Scientist: The target is a STAS/SEC14 domain-containing protein from the Terrabacteria group.

Target sequence: MAYRMFDHGRFVEFRLLGIVRGVDLPGDDWYRRIVQSGRLLLDATDVQDITTDVLWLAGFARSVQSLGPFRTAVVAPSPLVFGTFRQALAYRGELPHPAPVEFFTAREPAIDWLLA

Starting minibinder sequence: HEVVSEGGAGISPRFLVFFLMDIMDLLKDNPEDLKIFLRALAEFLGGSAEGVLAMSREEMLEKVESMSPSRQRELQERAAEALQEIMRRRAAQ

Here is the predicted structure of the unmutated complex.
Amino acid sequence: MAYRMFDHGRFVEFRLLGIVRGVDLPGDDWYRRIVQSGRLLLDATDVQDITTDVLWLAGFARSVQSLGPFRTAVVAPSPLVFGTFRQALAYRGELPHPAPVEFFTAREPAIDWLLA
Amino acid sequence: HEVVSEGGAGISPRFLVFFLMDIMDLLKDNPEDLKIFLRALAEFLGGSAEGVLAMSREEMLEKVESMSPSRQRELQERAAEALQEIMRRRAAQ
């Protein structure tokens, strides 16, 4: 088990837990929910390690973010996790219709920013 | 409003194709890395690395949709393995 998905109505939460692997991904209906709400909270607070490749993460980010614009708040208190997700964003590259991605070390300011 | 999904149902064939093609695009400026990735895909899609590179989205989707769900997961795992190989090679240089 590496994740939980929550539909809060005004935003979708993708909560990562334990060890992040590249093959345990949420089903397509969750990506539709993210685009419909326009807001994603990617919460990596409880991540212990990331064993998947940064190119895999970048490819995944590119694919999901290409489905439509949505704001993303990333919560990563661990410097290792924070750095890995920033690197993946850099490898993702430019999208035709970019939407903001912002990084935080705590949930409360991330949610405040996401709903602003 | 709470709806919880624990573990993955897996991505659809359409998302898998988008994902694989986006990775191909990320690798396009490194021919040796791209070749490693395309050879891995060819094991599942048939043909050669060049054939996979020339394949349209619609052609790739048709082939992936014809696979069983377990075969689609095997393809996903093999693609991830190819990326690990690429990054190991970069680290050794």

Colleague: All the structures and binding effects here come from computation rather than measurement.

Scientist: What does G10H/D22N do to the starting binder?

Colleague: The modelled interface improves greatly, making this design the incumbent. In the binder's first helix, Asp22 hydrogen-bonds to target Ser63; Asn22 bonds to both Ser63 and Arg62. Binder Phe18 also gains packing, while loop position 10 only grazes the target either way. Asn22 seems the likelier contributor, though the substitutions come together.

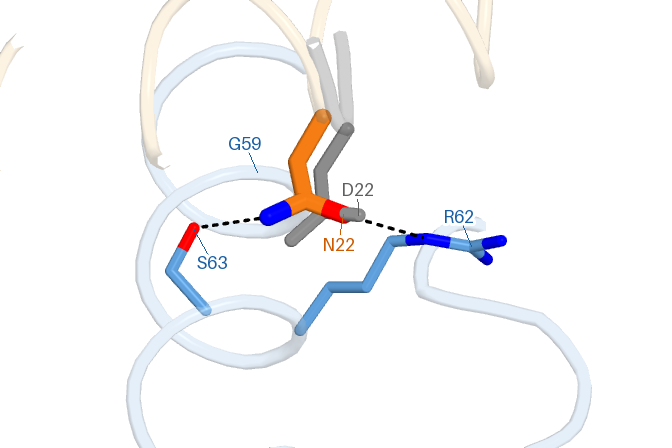
D22N beside target Gly59, Arg62 and Ser63, with the old side chain gray, the new orange and the target blue. The close-ups each come from a single predicted structure, whose polar contacts are dashed; the text goes by what most predictions agree on, which may be fewer bonds.

Scientist: What about G7D on that incumbent?

Colleague: Predicted affinity hardly moves, so the incumbent stays. Glycine and aspartate both just brush the target's N-terminus.

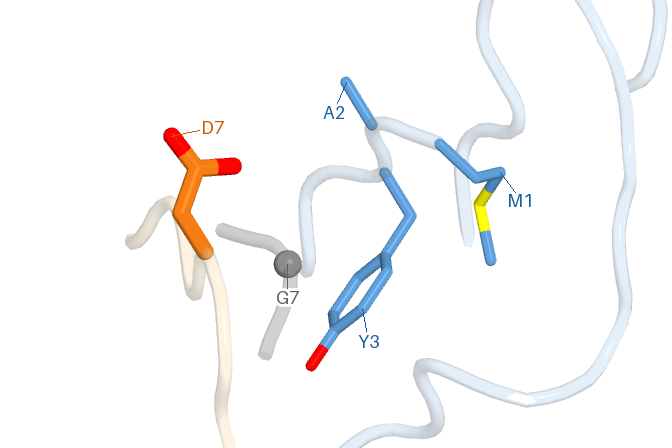
G7D near target Met1, Ala2 and Tyr3.

Scientist: And E2A?

Colleague: It is computed to be neutral and is not kept. Ala2 rests against target Phe6, which Glu2 scarcely reaches, but that small contact apparently adds little.

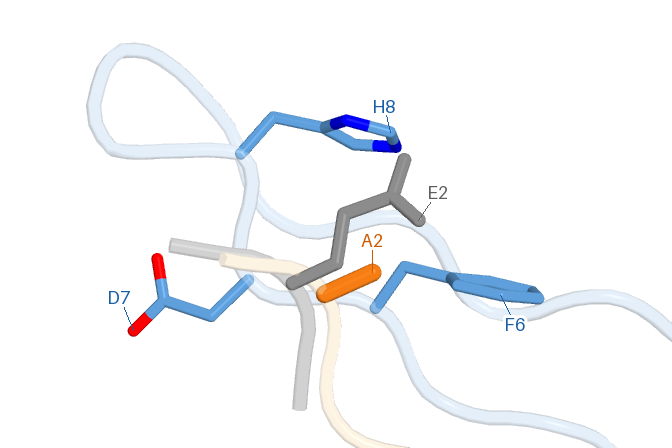
E2A near target Phe6, Asp7 and His8.

Scientist: How does Q84E fare?

Colleague: The modelled interface is about as good, leaving the incumbent in place. In the binder's fifth helix, Glu84 loses glutamine's hydrogen bond to the target's Thr51 backbone, which therefore seems dispensable.

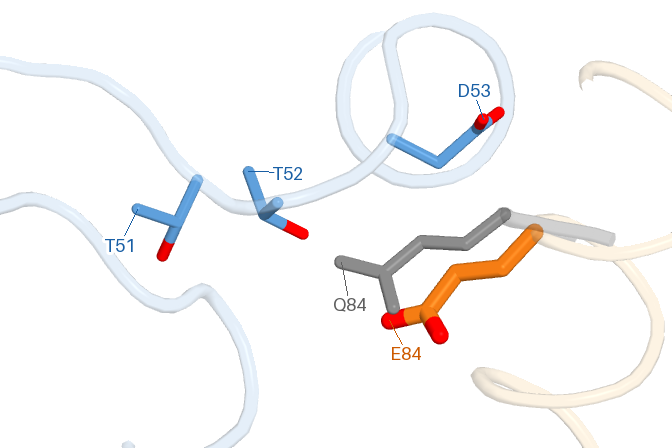
Q84E near target Thr51, Thr52 and Asp53.

Scientist: What happens with V3I/N22D?

Colleague: It is predicted to destabilize the complex greatly and is dropped. Binder position 3 remains peripheral, but Asp22 loses the hydrogen bond to target Arg62, and binder Phe18 loses packing. This suggests that a neutral amide suits the site better than a carboxylate, despite the nearby positive charge.

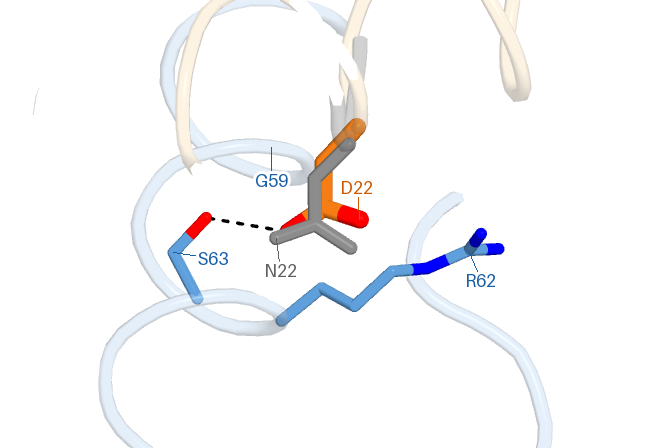
N22D beside target Gly59, Arg62 and Ser63.

Scientist: And S5V/Q76L?

Colleague: Expected affinity is similar, so neither is retained. On the binder's strand, Val5 adds contact with target Trp30. Leu76 trades a hydrogen bond to the target's Val23 backbone for packing against Trp56. Gains and losses may cancel.

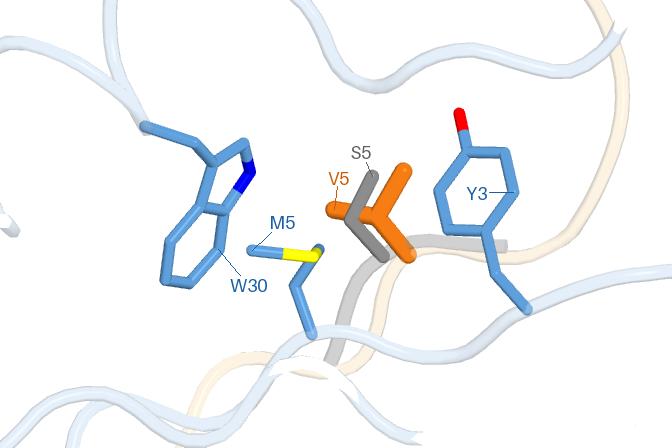
S5V beside target Tyr3, Met5 and Trp30.

Scientist: What does F19S/L26D do?

Colleague: The pair is computed to be highly unfavorable and is discarded. In the incumbent, Phe19 lies against target Leu25, Trp56, Gly59 and Phe60, and Leu26 against target Ala58, Arg62 and Arg92. The variant cannot be placed reliably, so its contacts are unknown, but these polar replacements plausibly strip away hydrophobic packing.

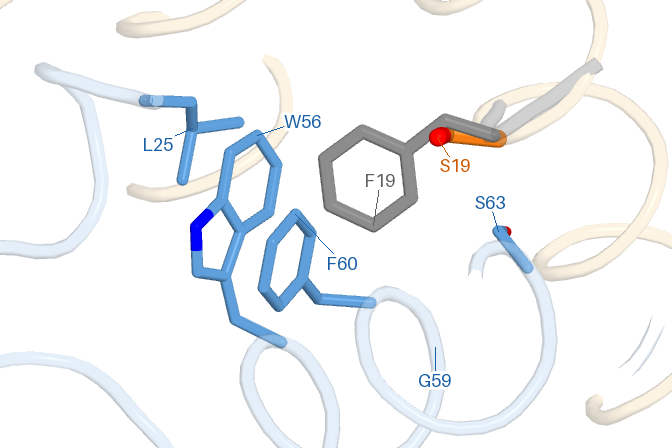
F19S laid onto the incumbent's pose, near target Leu25, Trp56 and Phe60.

Scientist: How about I11H/R73M?

Colleague: This design is expected to reduce affinity, and the incumbent holds. His11 forms hydrogen bonds to the target backbone but loses isoleucine's contact with target Tyr31. Met73 touches target Val23 in place of arginine's salt bridge to Asp24. Binder Asn22 also loses its bond to target Arg62, so several losses could be responsible.

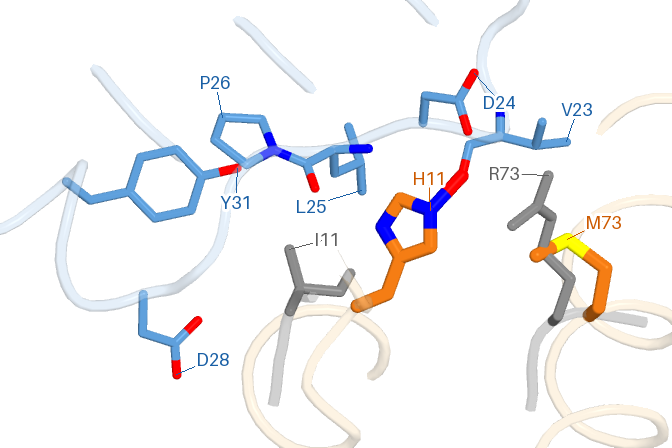
I11H/R73M near target Val23, Asp24, Leu25 and Tyr31.

Scientist: And V3F?

Colleague: Predicted stability is essentially unchanged, so valine stays. The larger ring reaches target Trp30, without evident benefit.

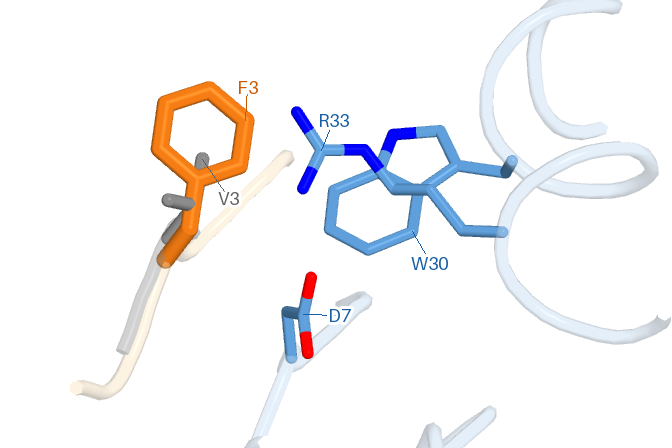
V3F near target Asp7, Trp30 and Arg33.

Scientist: What comes of F15R/I23V?

Colleague: The modelled interface deteriorates sharply, and both are dropped. Arg15 keeps contact with target Tyr31 and forms a salt bridge to Asp28, but the binder's Ser12 backbone loses its bond to that aspartate. The shorter Val23 no longer reaches target Trp56. The new charge pair apparently cannot offset such losses.

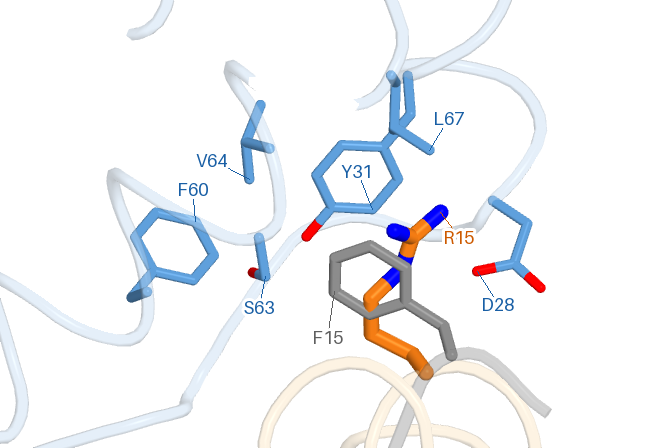
F15R near target Asp28, Tyr31 and Ser63.

Scientist: What about F19P/L26I?

Colleague: It is expected to reduce affinity greatly, so the incumbent remains. Pro19 still touches target Trp56 and Phe60 but loses Leu25 and Gly59, while Ile26 exchanges target Arg62 and Arg92 for Tyr91. Proline lacks a backbone NH and may distort the helix, although its effect is not isolated.

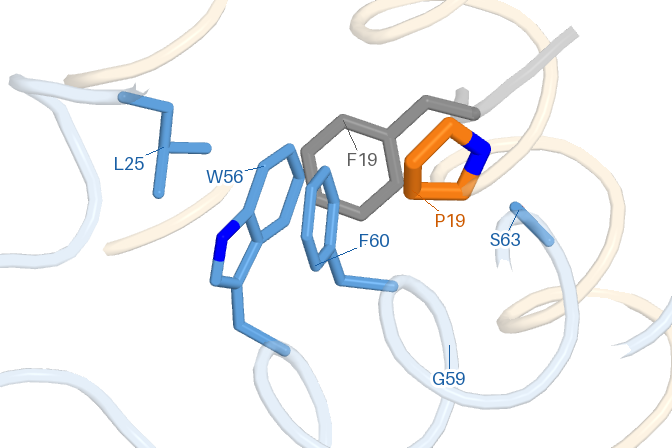
F19P near target Trp56, Gly59 and Phe60.

Scientist: And N22S?

Colleague: This substitution alone is computed to be strongly unfavorable, so asparagine stays. Serine loses the hydrogen bonds to target Arg62 and Ser63, probably because it is too short. Together with the aspartate designs, this suggests that both reach and amide chemistry matter.

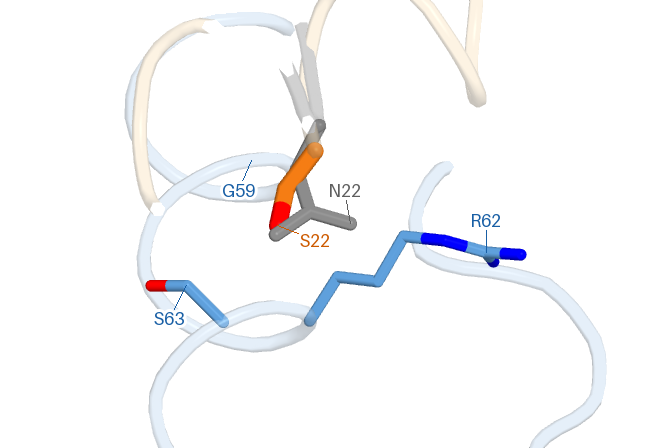
N22S beside target Gly59, Arg62 and Ser63.

Scientist: How does E2D/I23Q compare?

Colleague: It is computed to be roughly neutral and is not adopted. Asp2 gains a salt bridge to target Arg33, and Gln23 replaces packing against target Trp56 with a hydrogen bond to the Leu55 backbone. Losses elsewhere, including binder Asn22's bond to target Arg62, may balance these gains.

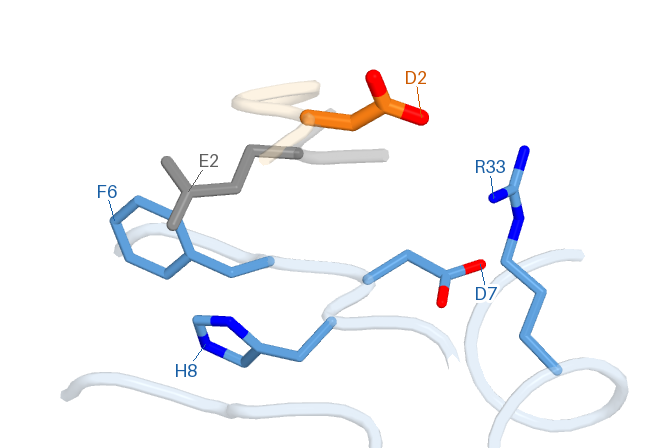
E2D near target Phe6, Asp7 and Arg33.

Scientist: What does F18E/E77D do?

Colleague: A large destabilization of the complex is predicted, so neither is kept. Phe18 covers target Ser63, Ser66 and Leu67, whereas Glu18 hardly makes contact. Binder position 77 only skims target Val23 either way, making lost packing at 18 the likelier cause.

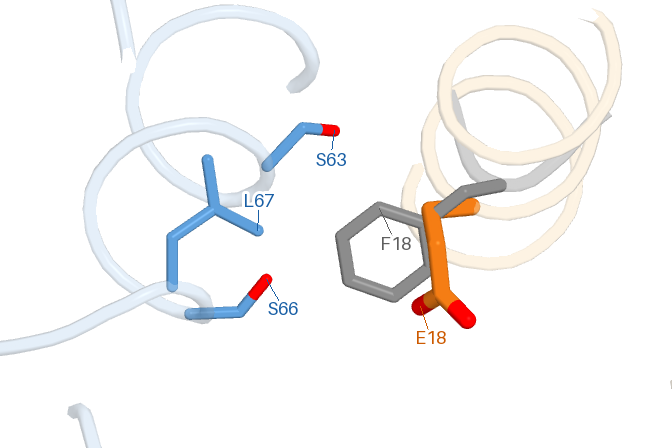
F18E beside target Ser63, Ser66 and Leu67.

Scientist: And F19L?

Colleague: It is expected to enhance affinity and becomes the incumbent. Leu19 keeps the contacts with target Trp56, Gly59 and Phe60 and gives up Leu25. Contacts alone do not explain the gain. Leucine may fit more comfortably than the ring while, unlike serine or proline, favoring a helix.

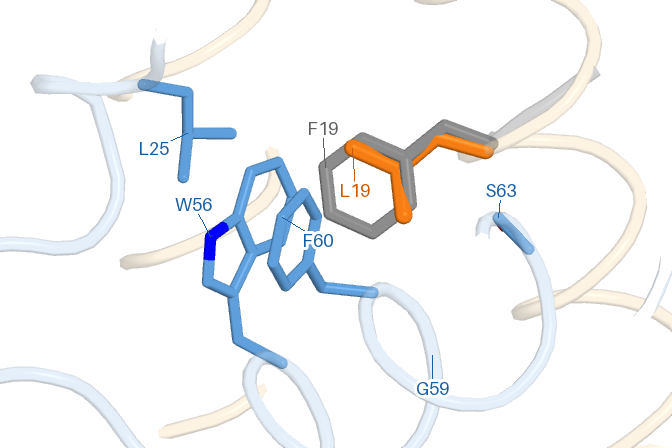
F19L near target Leu25, Trp56, Gly59 and Phe60.

Scientist: What about G7S/F15Y?

Colleague: The modelled interface deteriorates, and the pair is set aside. Ser7 loses glycine's backbone pairing with target Tyr3. Tyr15 retains target Tyr31 but loses Phe60 and Ser63, and binder Asn22 loses its hydrogen bonds. Either reduced loop flexibility or the added ring hydroxyl could disturb the fit.

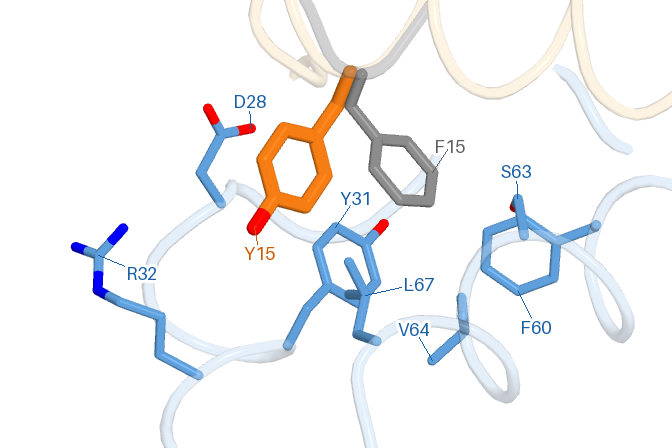
F15Y near target Tyr31, Phe60 and Ser63.

Scientist: How does H10N/Q76A fare?

Colleague: No real change in affinity is expected, so the incumbent stands. Asn10 hydrogen-bonds to target Tyr3, replacing histidine's backbone bond to Leu25. Ala76 loses target Val23 but still touches Trp56. Both positions appear tolerant.

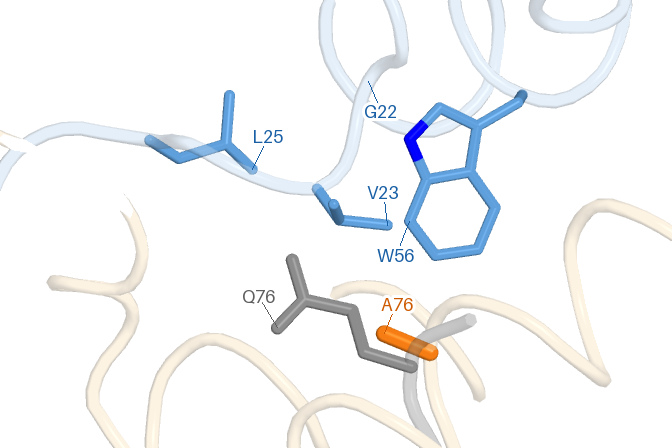
Q76A near target Val23, Leu25 and Trp56.

Scientist: And F18H/R90K?

Colleague: The complex is predicted to be about equally stable, and neither is carried forward. His18 stays against target Ser63 and hydrogen-bonds to its backbone and to Ser66, perhaps compensating for the lost phenyl ring. Binder position 90 goes from marginal contact to nothing persistent.

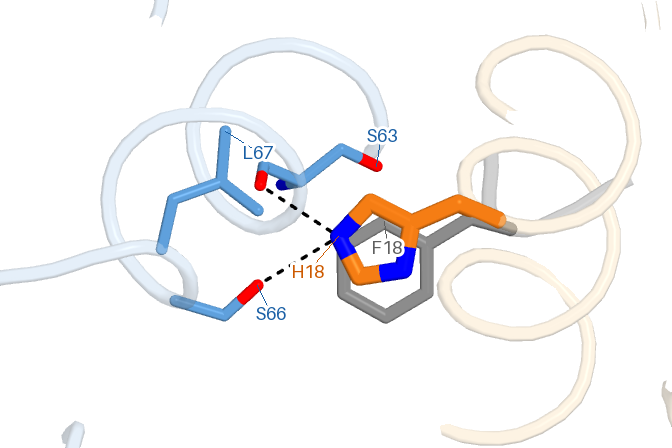
F18H beside target Ser63, Ser66 and Leu67.

Scientist: What does F18L/L83S do?

Colleague: This design is predicted to stabilize the complex and becomes the incumbent. Leu18 keeps target Ser63 and exchanges Ser66 for Leu67. Ser83 gives up leucine's packing against target Asp53 and Leu55 but hydrogen-bonds to Asp53 and the Trp56 backbone. A small hydroxyl may suit those polar groups, though either substitution could supply the gain.

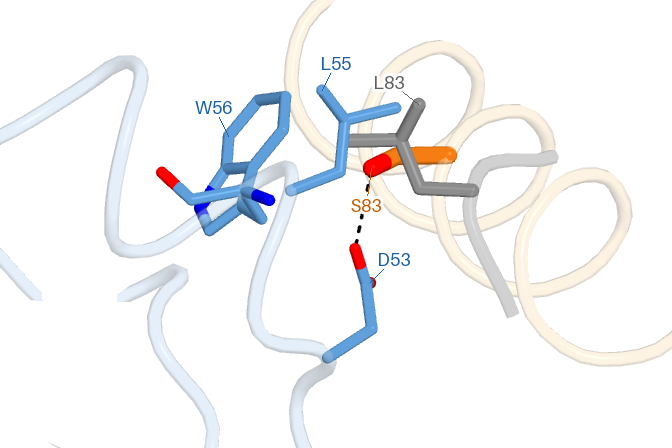
L83S beside target Asp53, Leu55 and Trp56.

Scientist: Which design is best overall?

Colleague: The one carrying G10H/F18L/F19L/D22N/L83S, which is computed to be far more favorable than the start.

Its sequence: HEVVSEGGAHISPRFLVLLLMNIMDLLKDNPEDLKIFLRALAEFLGGSAEGVLAMSREEMLEKVESMSPSRQRELQERAAEASQEIMRRRAAQ

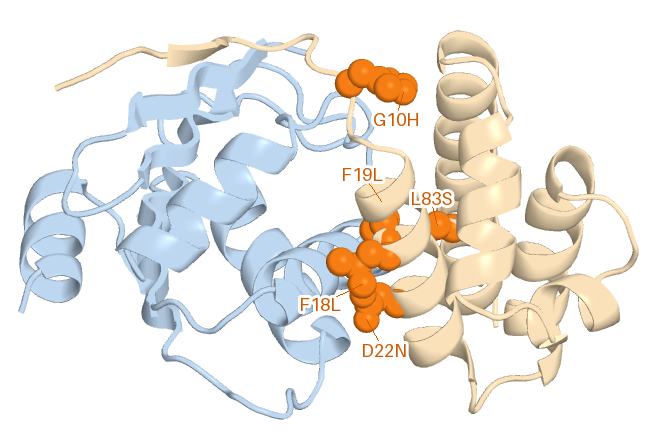
The whole final complex, with the target pale blue, the binder pale orange and side chains that differ from the start as orange spheres.

Scientist: What does this target want from a binder?

Colleague: The predictions favor a largely hydrophobic first helix, with binder Phe15, Leu18, Leu19, Ile23 and Leu26 along the target helix spanning Leu55 to Leu67, and Asn22 bonding to target Arg62 and Ser63. Single substitutions support Leu19 and Asn22 most directly. Polar residues that keep contact, such as binder His18 or Gln23, appear tolerable.

In the best model, the binder's fifth helix also lies against target Trp56, with Ser83 bonding to target Asp53 and Arg73 pairing with target Asp24. The backbones of binder Ser5 and Gly7 pair with target Met5 and Tyr3.

The predictions disfavor serine or aspartate at binder position 22. With less certainty, because they come in pairs, they also disfavor serine or proline at 19, arginine or tyrosine at 15, acids at 18 or 26, and I11H/R73M. Extra side-chain contacts near the binder's N-terminus bring little predicted benefit.